# Designing an antibody against a Bacteroidota START-like domain protein

The target is a START-like domain-containing protein from Bacteroidota, possibly one domain of it: MKKSKIKIEYPLNNASLTILWNSIGTQYGLSEWFADEVTVDDTTYTFRWDDWEQEARLLHLRQNSYIRFQWEEDKGTDAYFEIKIVTSELTRELVLQVTDYAGPEEGDEVILLWNKSVEKLRRLTGM

The starting binder is an antibody Fv with heavy and light chains: VH: EVQLVQSGAEVKKPGASVKVSCKASGYTFTDYWMHWVRQAPGQGLEWIGGIDPKDGETKYRQKFQGRVTMTADTSTSTVYMELSSLRSEDTAVYYCARAGDKIGGVTSNFLLAVWGQGTLVTVSS VL: DVQVTQSPSSLSASVGDRVTITCRSSQSLFVNIRRKALSWYLHKPGKAPQLLIYEASKRASGVPDRFSGSGSGTDFTLTISSLQPEDFATYYCMQHLQSTVTFGQGTKVEIK

The two are predicted to dock like this:
Amino acid sequence: MKKSKIKIEYPLNNASLTILWNSIGTQYGLSEWFADEVTVDDTTYTFRWDDWEQEARLLHLRQNSYIRFQWEEDKGTDAYFEIKIVTSELTRELVLQVTDYAGPEEGDEVILLWNKSVEKLRRLTGM
Amino acid sequence: EVQLVQSGAEVKKPGASVKVSCKASGYTFTDYWMHWVRQAPGQGLEWIGGIDPKDGETKYRQKFQGRVTMTADTSTSTVYMELSSLRSEDTAVYYCARAGDKIGGVTSNFLLAVWGQGTLVTVSS
Amino acid sequence: DVQVTQSPSSLSASVGDRVTITCRSSQSLFVNIRRKALSWYLHKPGKAPQLLIYEASKRASGVPDRFSGSGSGTDFTLTISSLQPEDFATYYCMQHLQSTVTFGQGTKVEIK
Repeated sequence: MKKSKIKIEYPLNNASLTILWNSIGTQYGLSEWFADEVTVDDTTYTFRWDDWEQEARLLHLRQNSYIRFQWEEDKGTDAYFEIKIVTSELTRELVLQVTDYAGPEEGDEVILLWNKSVEKLRRLTGM
Repeated sequence: EVQLVQSGAEVKKPGASVKVSCKASGYTFTDYWMHWVRQAPGQGLEWIGGIDPKDGETKYRQKFQGRVTMTADTSTSTVYMELSSLRSEDTAVYYCARAGDKIGGVTSNFLLAVWGQGTLVTVSS
Repeated sequence: DVQVTQSPSSLSASVGDRVTITCRSSQSLFVNIRRKALSWYLHKPGKAPQLLIYEASKRASGVPDRFSGSGSGTDFTLTISSLQPEDFATYYCMQHLQSTVTFGQGTKVEIK
């Protein structure tokens, strides 16, 4: 099944770049909102939710900017997921941009899962 | 050739305890959770709980909390389930079941992929 | 706890028939990692249960093509496209969300 790109933007209120980067760009930060547990071996990240473990490869990381992964099951395809911090030119507030890929019938569920995870991030950080 | 071989049938009186074993072979014992499921006569399948042999972490269905103990012996690649304070409604076939292999970098520790042959436990006065 | 309910409780069918069994969950079984925490099992008296379908739609190793699964969220279906003599058994759906396991009550498929 071919996956299609999904882009989601989350405007943040009174966000701190340092806090936000520590949340999205580190093993411990991701384990606070994105997954229940994160372990890292070199460039292989293992994310756990409940009784599930899922491996991803770190593709790129640019400090204070973005982190990009590819799920192991997507190896050999163009699919990836990315969490990126940008500044809105209109509001001058920080915006969290998520890029992900979803199969033909998964798009709404993937968006709902990201909304739920980012809501947790907002509550934890006050953004 | 993954195999799970369980201990033989048991007959117990109400109030007693039973300890059922499940010996694993054909894979790395400590890499997979092991679960226990039972089926009483005329009833469906019922999950009891599971254990991670690597560190002894357990999860029990709330109904069995306080009456069940699961242990793992890595030297013999064997998991044990002990059920205490037996009642007639505990009469059932008890199965062990191992978690599934990793596929595409994904593992579910509570997917019940490989099953033992079952052990009949009869509780009667 | 998450409840799963199967329909029908039993059915009678002939070899070659198409059989459909449904499983409905009291809440979504979509896991935070885009996984579906639903599997299907076949069980015959005197034998061990056998995993047929995992993640709602993926066939376990060695399971024939006539078995297929579908669904997401709360509504799931197991289909046997052409029933064979060895397929007369009881079928269970199973959820495993939040590190708990719940089986449906079972669907007995009997020879007509």

The site is strongly acidic. On the target, D50 and D51 lead into a strand carrying W52, E53, Q54 and E55, and the site also takes in W49, E73, D100 and a helical stretch from E106 to L113. The antibody's CDR-H3 loop makes backbone hydrogen bonds with target D51, E53, E55 and E73, while CDR-L1 reaches from the two tryptophans to the helical stretch.

All structures and outcomes here are model predictions, not experimental findings. Residues are numbered sequentially along each chain. Each mutant is built from and compared with the parent, the best design so far, and its substitutions are kept only if it becomes the new parent.

Mutant 1. G to Y at heavy position 104, R to Y at light 34 and R to M at light 35 together send computed binding sharply down. In the parent, heavy G104 bonds to the backbone of target E73, and light R34 and R35 form salt bridges with target D100 and E73. Losing two positive charges is a plausible cost, but the mutant cannot be placed reliably, so its contacts are unknown.

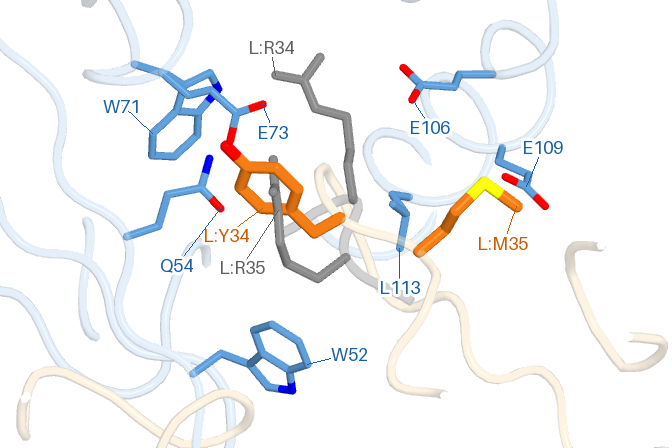
Light R to Y at 34 and R to M at 35 are overlaid on the parent's pose near target W52, E73 and E106, with old side chains gray, new ones orange and target residues blue. Dashes in these pictures mark polar contacts in a single prediction; the discussion ignores those that don't recur across predictions.

Mutant 2. With N to K at heavy position 109, predicted affinity increases, and this becomes the parent. Both residues make the same backbone hydrogen bond to target D51. No new salt bridge appears, so the contacts leave the gain unexplained.

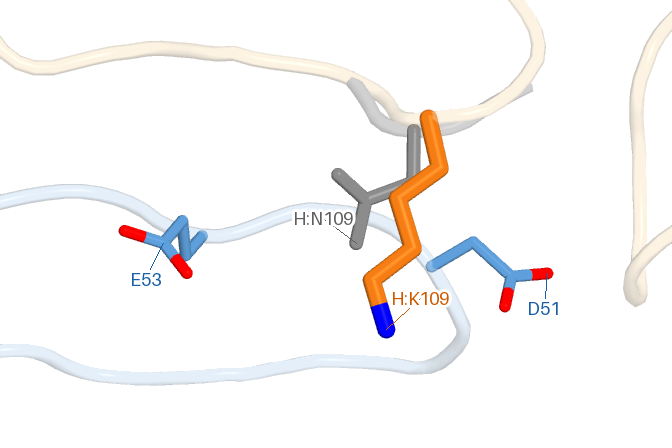
Heavy N to K at 109 is shown beside target D51 and E53.

Mutant 3. The substitutions are G to K at heavy position 105, R to Y at light 35 and L to I at light 97. The modelled interaction gets much weaker. Heavy K105 touches target E72 but loses glycine's backbone bond to E55, while light Y35 keeps target W52 and gives up Q54 and E73. The antibody shifts, and heavy K102 and G104 also lose their bonds, suggesting that the damage spreads along CDR-H3.

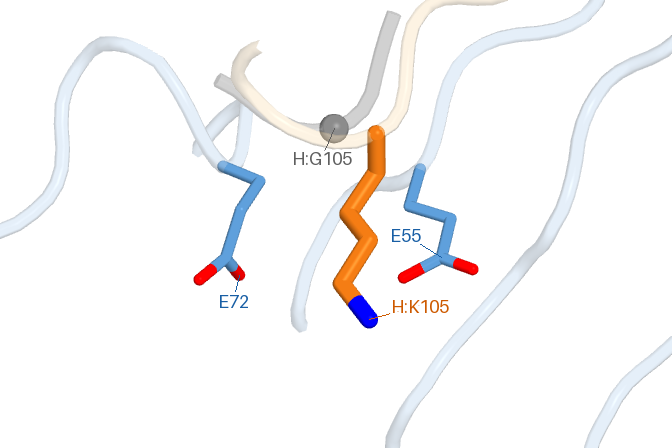
Heavy G to K at 105 appears with target E55 and E72.

Mutant 4. G to A at heavy position 104, F to M at light 30 and N to D at light 32 leave predicted binding about unchanged. Heavy A104 keeps the backbone bond to target E73 and adds packing, and light M30 still lies against target E109. Light D32 trades contacts with target F34 and W49 for a salt bridge to K116, so gains and losses may cancel.

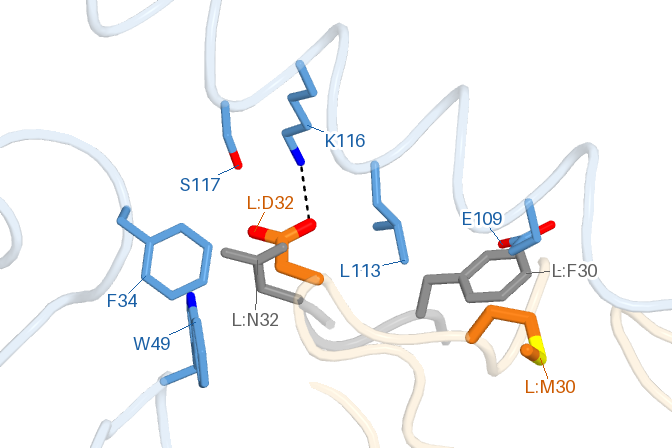
Light N to D at 32 and F to M at 30 are drawn with target F34, W49, E109 and K116.

Mutant 5. The light chain takes I to R at position 33, R to K at 34 and E to Y at 55. Predicted binding is greatly reduced. Light R33 leaves target W49 and takes over the salt bridge to D100. Light K34 pairs with target D74, where the arginine had paired with D100 and E106, and light R35 loses its hydrogen bond to target Q54. The new salt bridges apparently do not make up for the original arrangement.

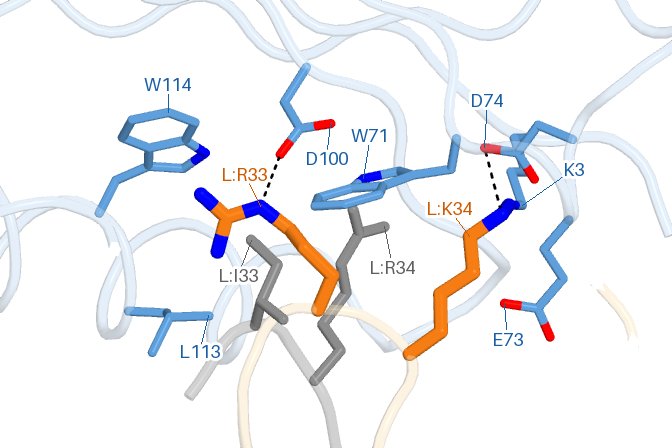
Light I to R at 33 and R to K at 34 sit among target W71, D74, D100 and W114.

Mutant 6. On its own, E to Y at light position 55 is inferior by the score. Either residue rests against target W52, but with tyrosine, light R35 loses its bond to target Q54 and light K58 its salt bridge to target E73. The ring may unsettle its neighbours, outweighing new contacts at target E106. This smaller drop suggests that the CDR-L1 substitutions added to the harm in mutant 5.

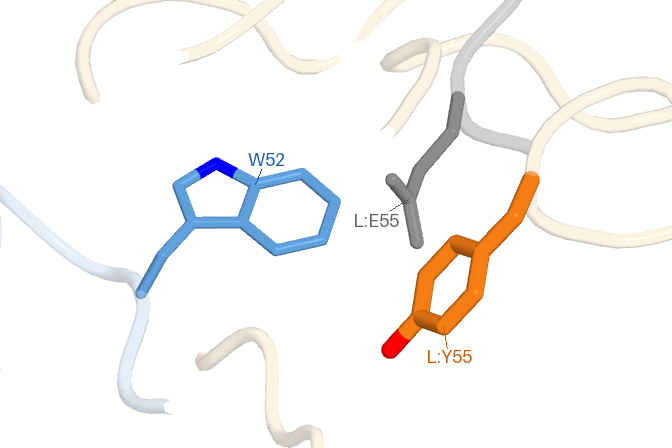
Light E to Y at 55 is shown against target W52.

Mutant 7. Combining D to R at heavy position 52, K to F at heavy 109 and V to A at light 31 makes computed binding go up, and all three carry forward. Heavy F109 keeps the backbone bond and adds packing against target D51 and E53. Heavy 52 has no steady contact before or after, and light A31 largely withdraws from target W52, while light S28 and F30 gain contacts on the helical stretch. The extra packing may help, though no substitution is tested alone.

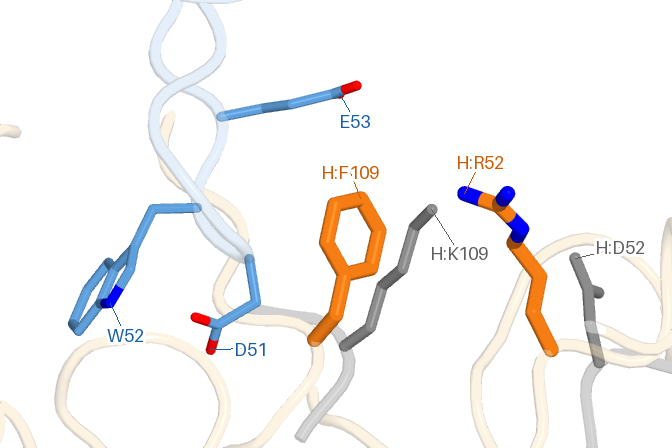
Heavy K to F at 109 and D to R at 52 are drawn with target D51, W52 and E53.

Mutant 8. After V to Y at heavy position 106, predicted affinity decreases steeply. Tyrosine touches target W52 and Q54 just as valine does, but light E55 loses its contact with target W52. The ring may be too bulky here, although the contacts say little about why the drop is so large.

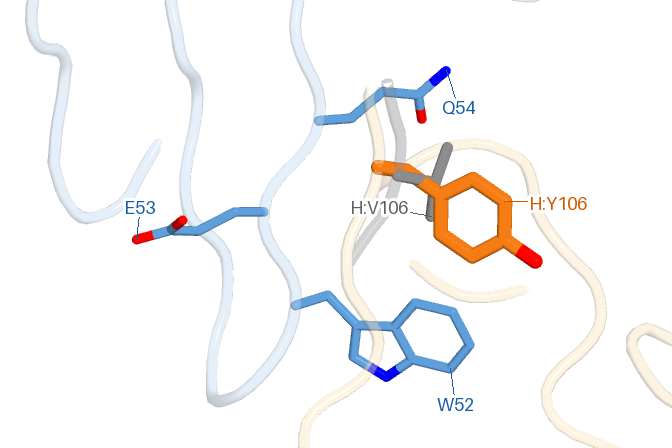
Heavy V to Y at 106 appears beside target W52, E53 and Q54.

Mutant 9. This one carries G to S at heavy position 105, F to W at heavy 110 and F to L at light 30. It is far inferior by the score. The parent's residues contact target E55, D51 and the helical stretch respectively, but the mutant has no dependable pose to compare. As mutant 3 also replaces heavy G105, that position may have no room for a side chain.

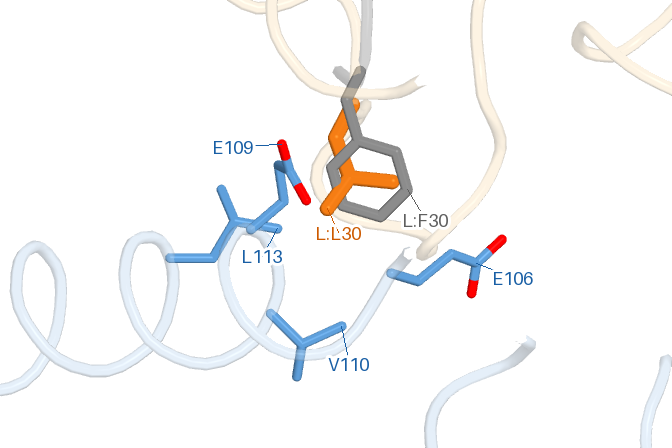
Light F to L at 30 is shown with target E106, E109, V110 and L113.

Mutant 10. The heavy chain takes G to D at position 104, T to V at 107 and S to L at 108. The modelled interaction gets stronger, giving a new parent. Heavy D104 and V107 keep their backbone bonds to target E73 and E53 and now pack against those residues too. Heavy L108 stays on target W52, and heavy F109 spreads onto target R48 and W52. More nonpolar surface along an intact backbone pairing may explain the combined gain.

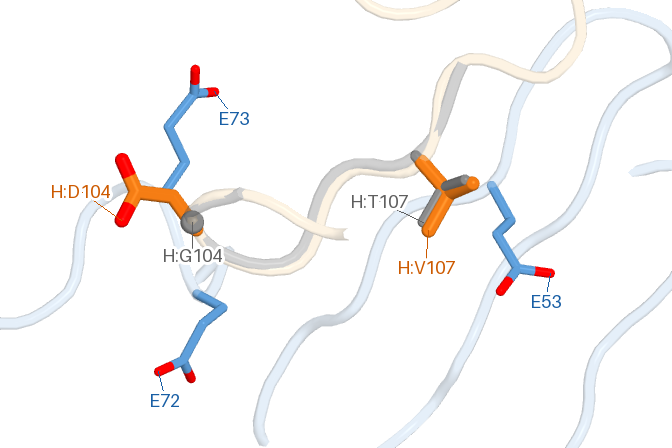
Heavy T to V at 107 and G to D at 104 are drawn with target E53, E72 and E73.

Mutant 11. With F to N at heavy position 109, I to K at light 33 and R to Q at light 35, computed binding goes far down. Heavy N109 retains only target D51 from the broad patch that phenylalanine covered. Light K33 swaps target W49 for W71, while light Q35 loses target Q54 and holds E73 by a hydrogen bond in place of a salt bridge. Lost packing and lost charge pairing could both contribute.

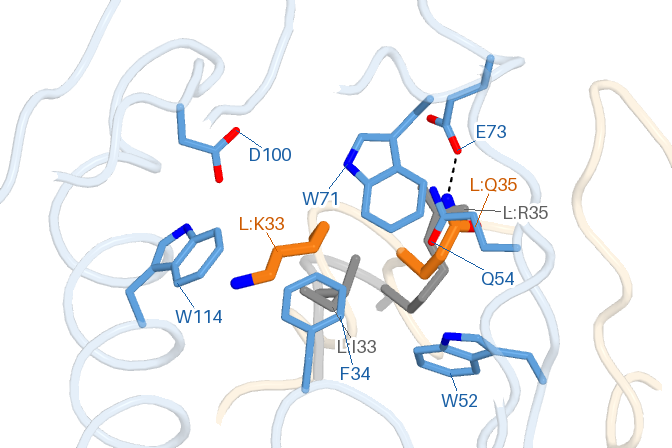
Light I to K at 33 and R to Q at 35 appear with target F34, W52, W71 and E73.

Mutant 12. V to M at heavy position 107, A to M at light 31 and R to V at light 34 make the modelled interaction much weaker. Heavy M107 preserves the contacts with target E53, and light M31 reaches target W52. Light V34, however, cannot form the salt bridge to target D100. That is a likely cost, though heavy F109 also slips off target R48.

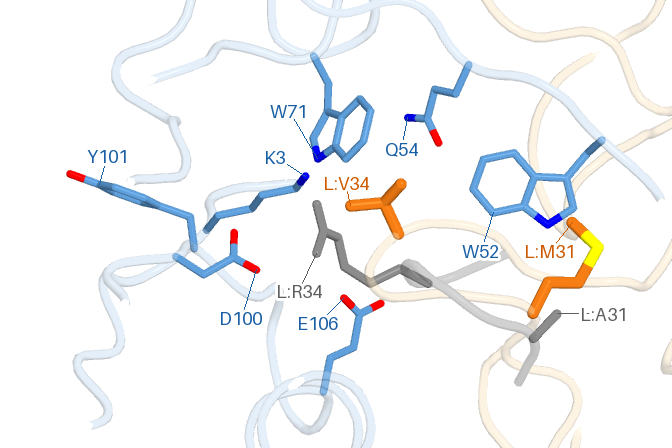
Light R to V at 34 and A to M at 31 are shown with target W52, Q54, W71 and D100.

Mutant 13. Predicted affinity holds roughly steady with F to W at light position 30. Tryptophan stays against target E106 and E109, gaining a hydrogen bond to E109 but losing contact with L113. Either aromatic ring seems to suit this surface.

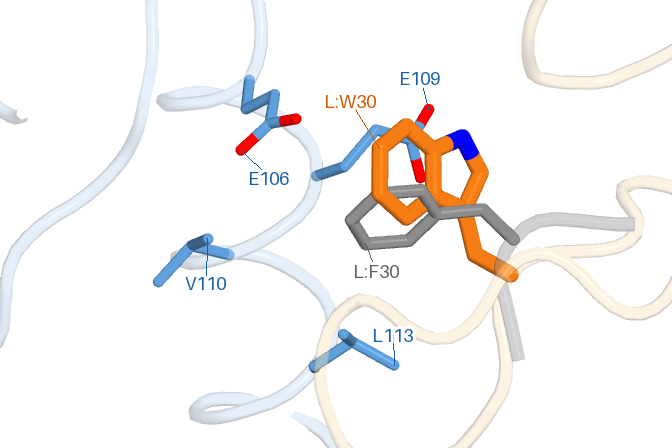
Light F to W at 30 lies beside target E106, E109 and L113.

Mutant 14. I to L at light position 33 leaves computed binding about where it was. Isoleucine rests on target F34 and W49, whereas leucine only grazes W52 and L113, and light S99 switches from target D51 to D50. The isoleucine's packing appears dispensable in this parent.

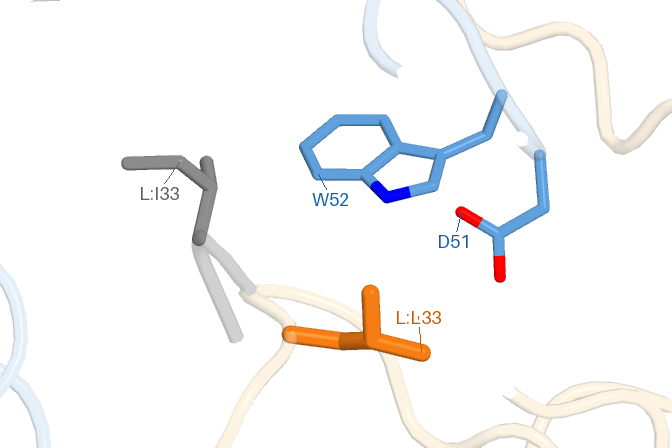
Light I to L at 33 is drawn with target D51 and W52, with the parent overlaid on the mutant's pose.

Mutant 15. V to Y at heavy position 106 is now tried in the current parent, and predicted binding is greatly reduced. Both residues contact target Q54, but light E55 and K58 lose their contacts with target E73, including the lysine's salt bridge. As in mutant 8, extra bulk here seems to disturb CDR-L2.

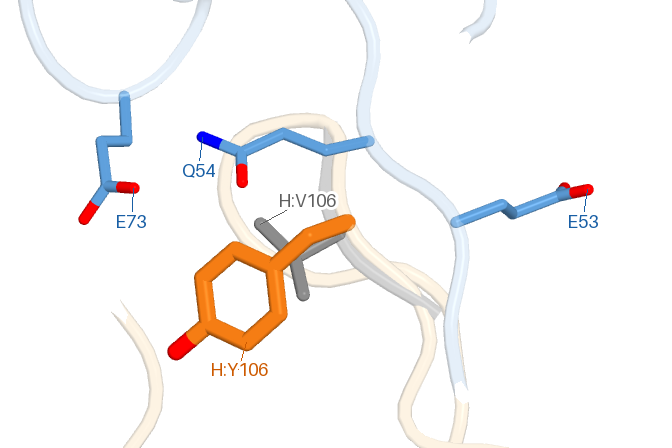
Heavy V to Y at 106 is shown with target E53, Q54 and E73.

The best design overall is mutant 10, whose predicted binding is far better than the start's. It carries heavy R52, D104, V107, L108 and F109, plus light A31.

Its sequence is: VH: EVQLVQSGAEVKKPGASVKVSCKASGYTFTDYWMHWVRQAPGQGLEWIGGIRPKDGETKYRQKFQGRVTMTADTSTSTVYMELSSLRSEDTAVYYCARAGDKIDGVVLFFLLAVWGQGTLVTVSS VL: DVQVTQSPSSLSASVGDRVTITCRSSQSLFANIRRKALSWYLHKPGKAPQLLIYEASKRASGVPDRFSGSGSGTDFTLTISSLQPEDFATYYCMQHLQSTVTFGQGTKVEIK

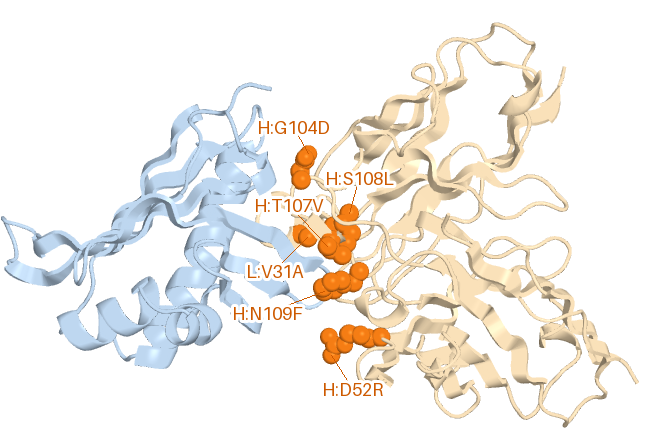
The whole final complex shows the target in pale blue, the antibody in pale orange and the side chains that differ from the start as orange spheres.

The predictions favor a CDR-H3 whose positions 104, 105, 107 and 109 bond to the backbone of target E73, E55, E53 and D51. Nonpolar side chains do well at heavy 107 to 109, with leucine on target W52 and phenylalanine spanning R48 and D50 to E53. Heavy 104 accepts alanine or aspartate, while glycine remains the safest choice at 105 and compact valine at 106.

On the light chain, they favor arginines at 34 and 35 to pair with target D100 and E73, supported by light K58, and a large nonpolar side chain at light 30 against the helical stretch. The clearest things to avoid are tyrosine at heavy 106 and at light 55, each tested alone. Replacing either arginine or putting a positive charge at light 33 also looks unfavorable, though that evidence comes only from combined substitutions.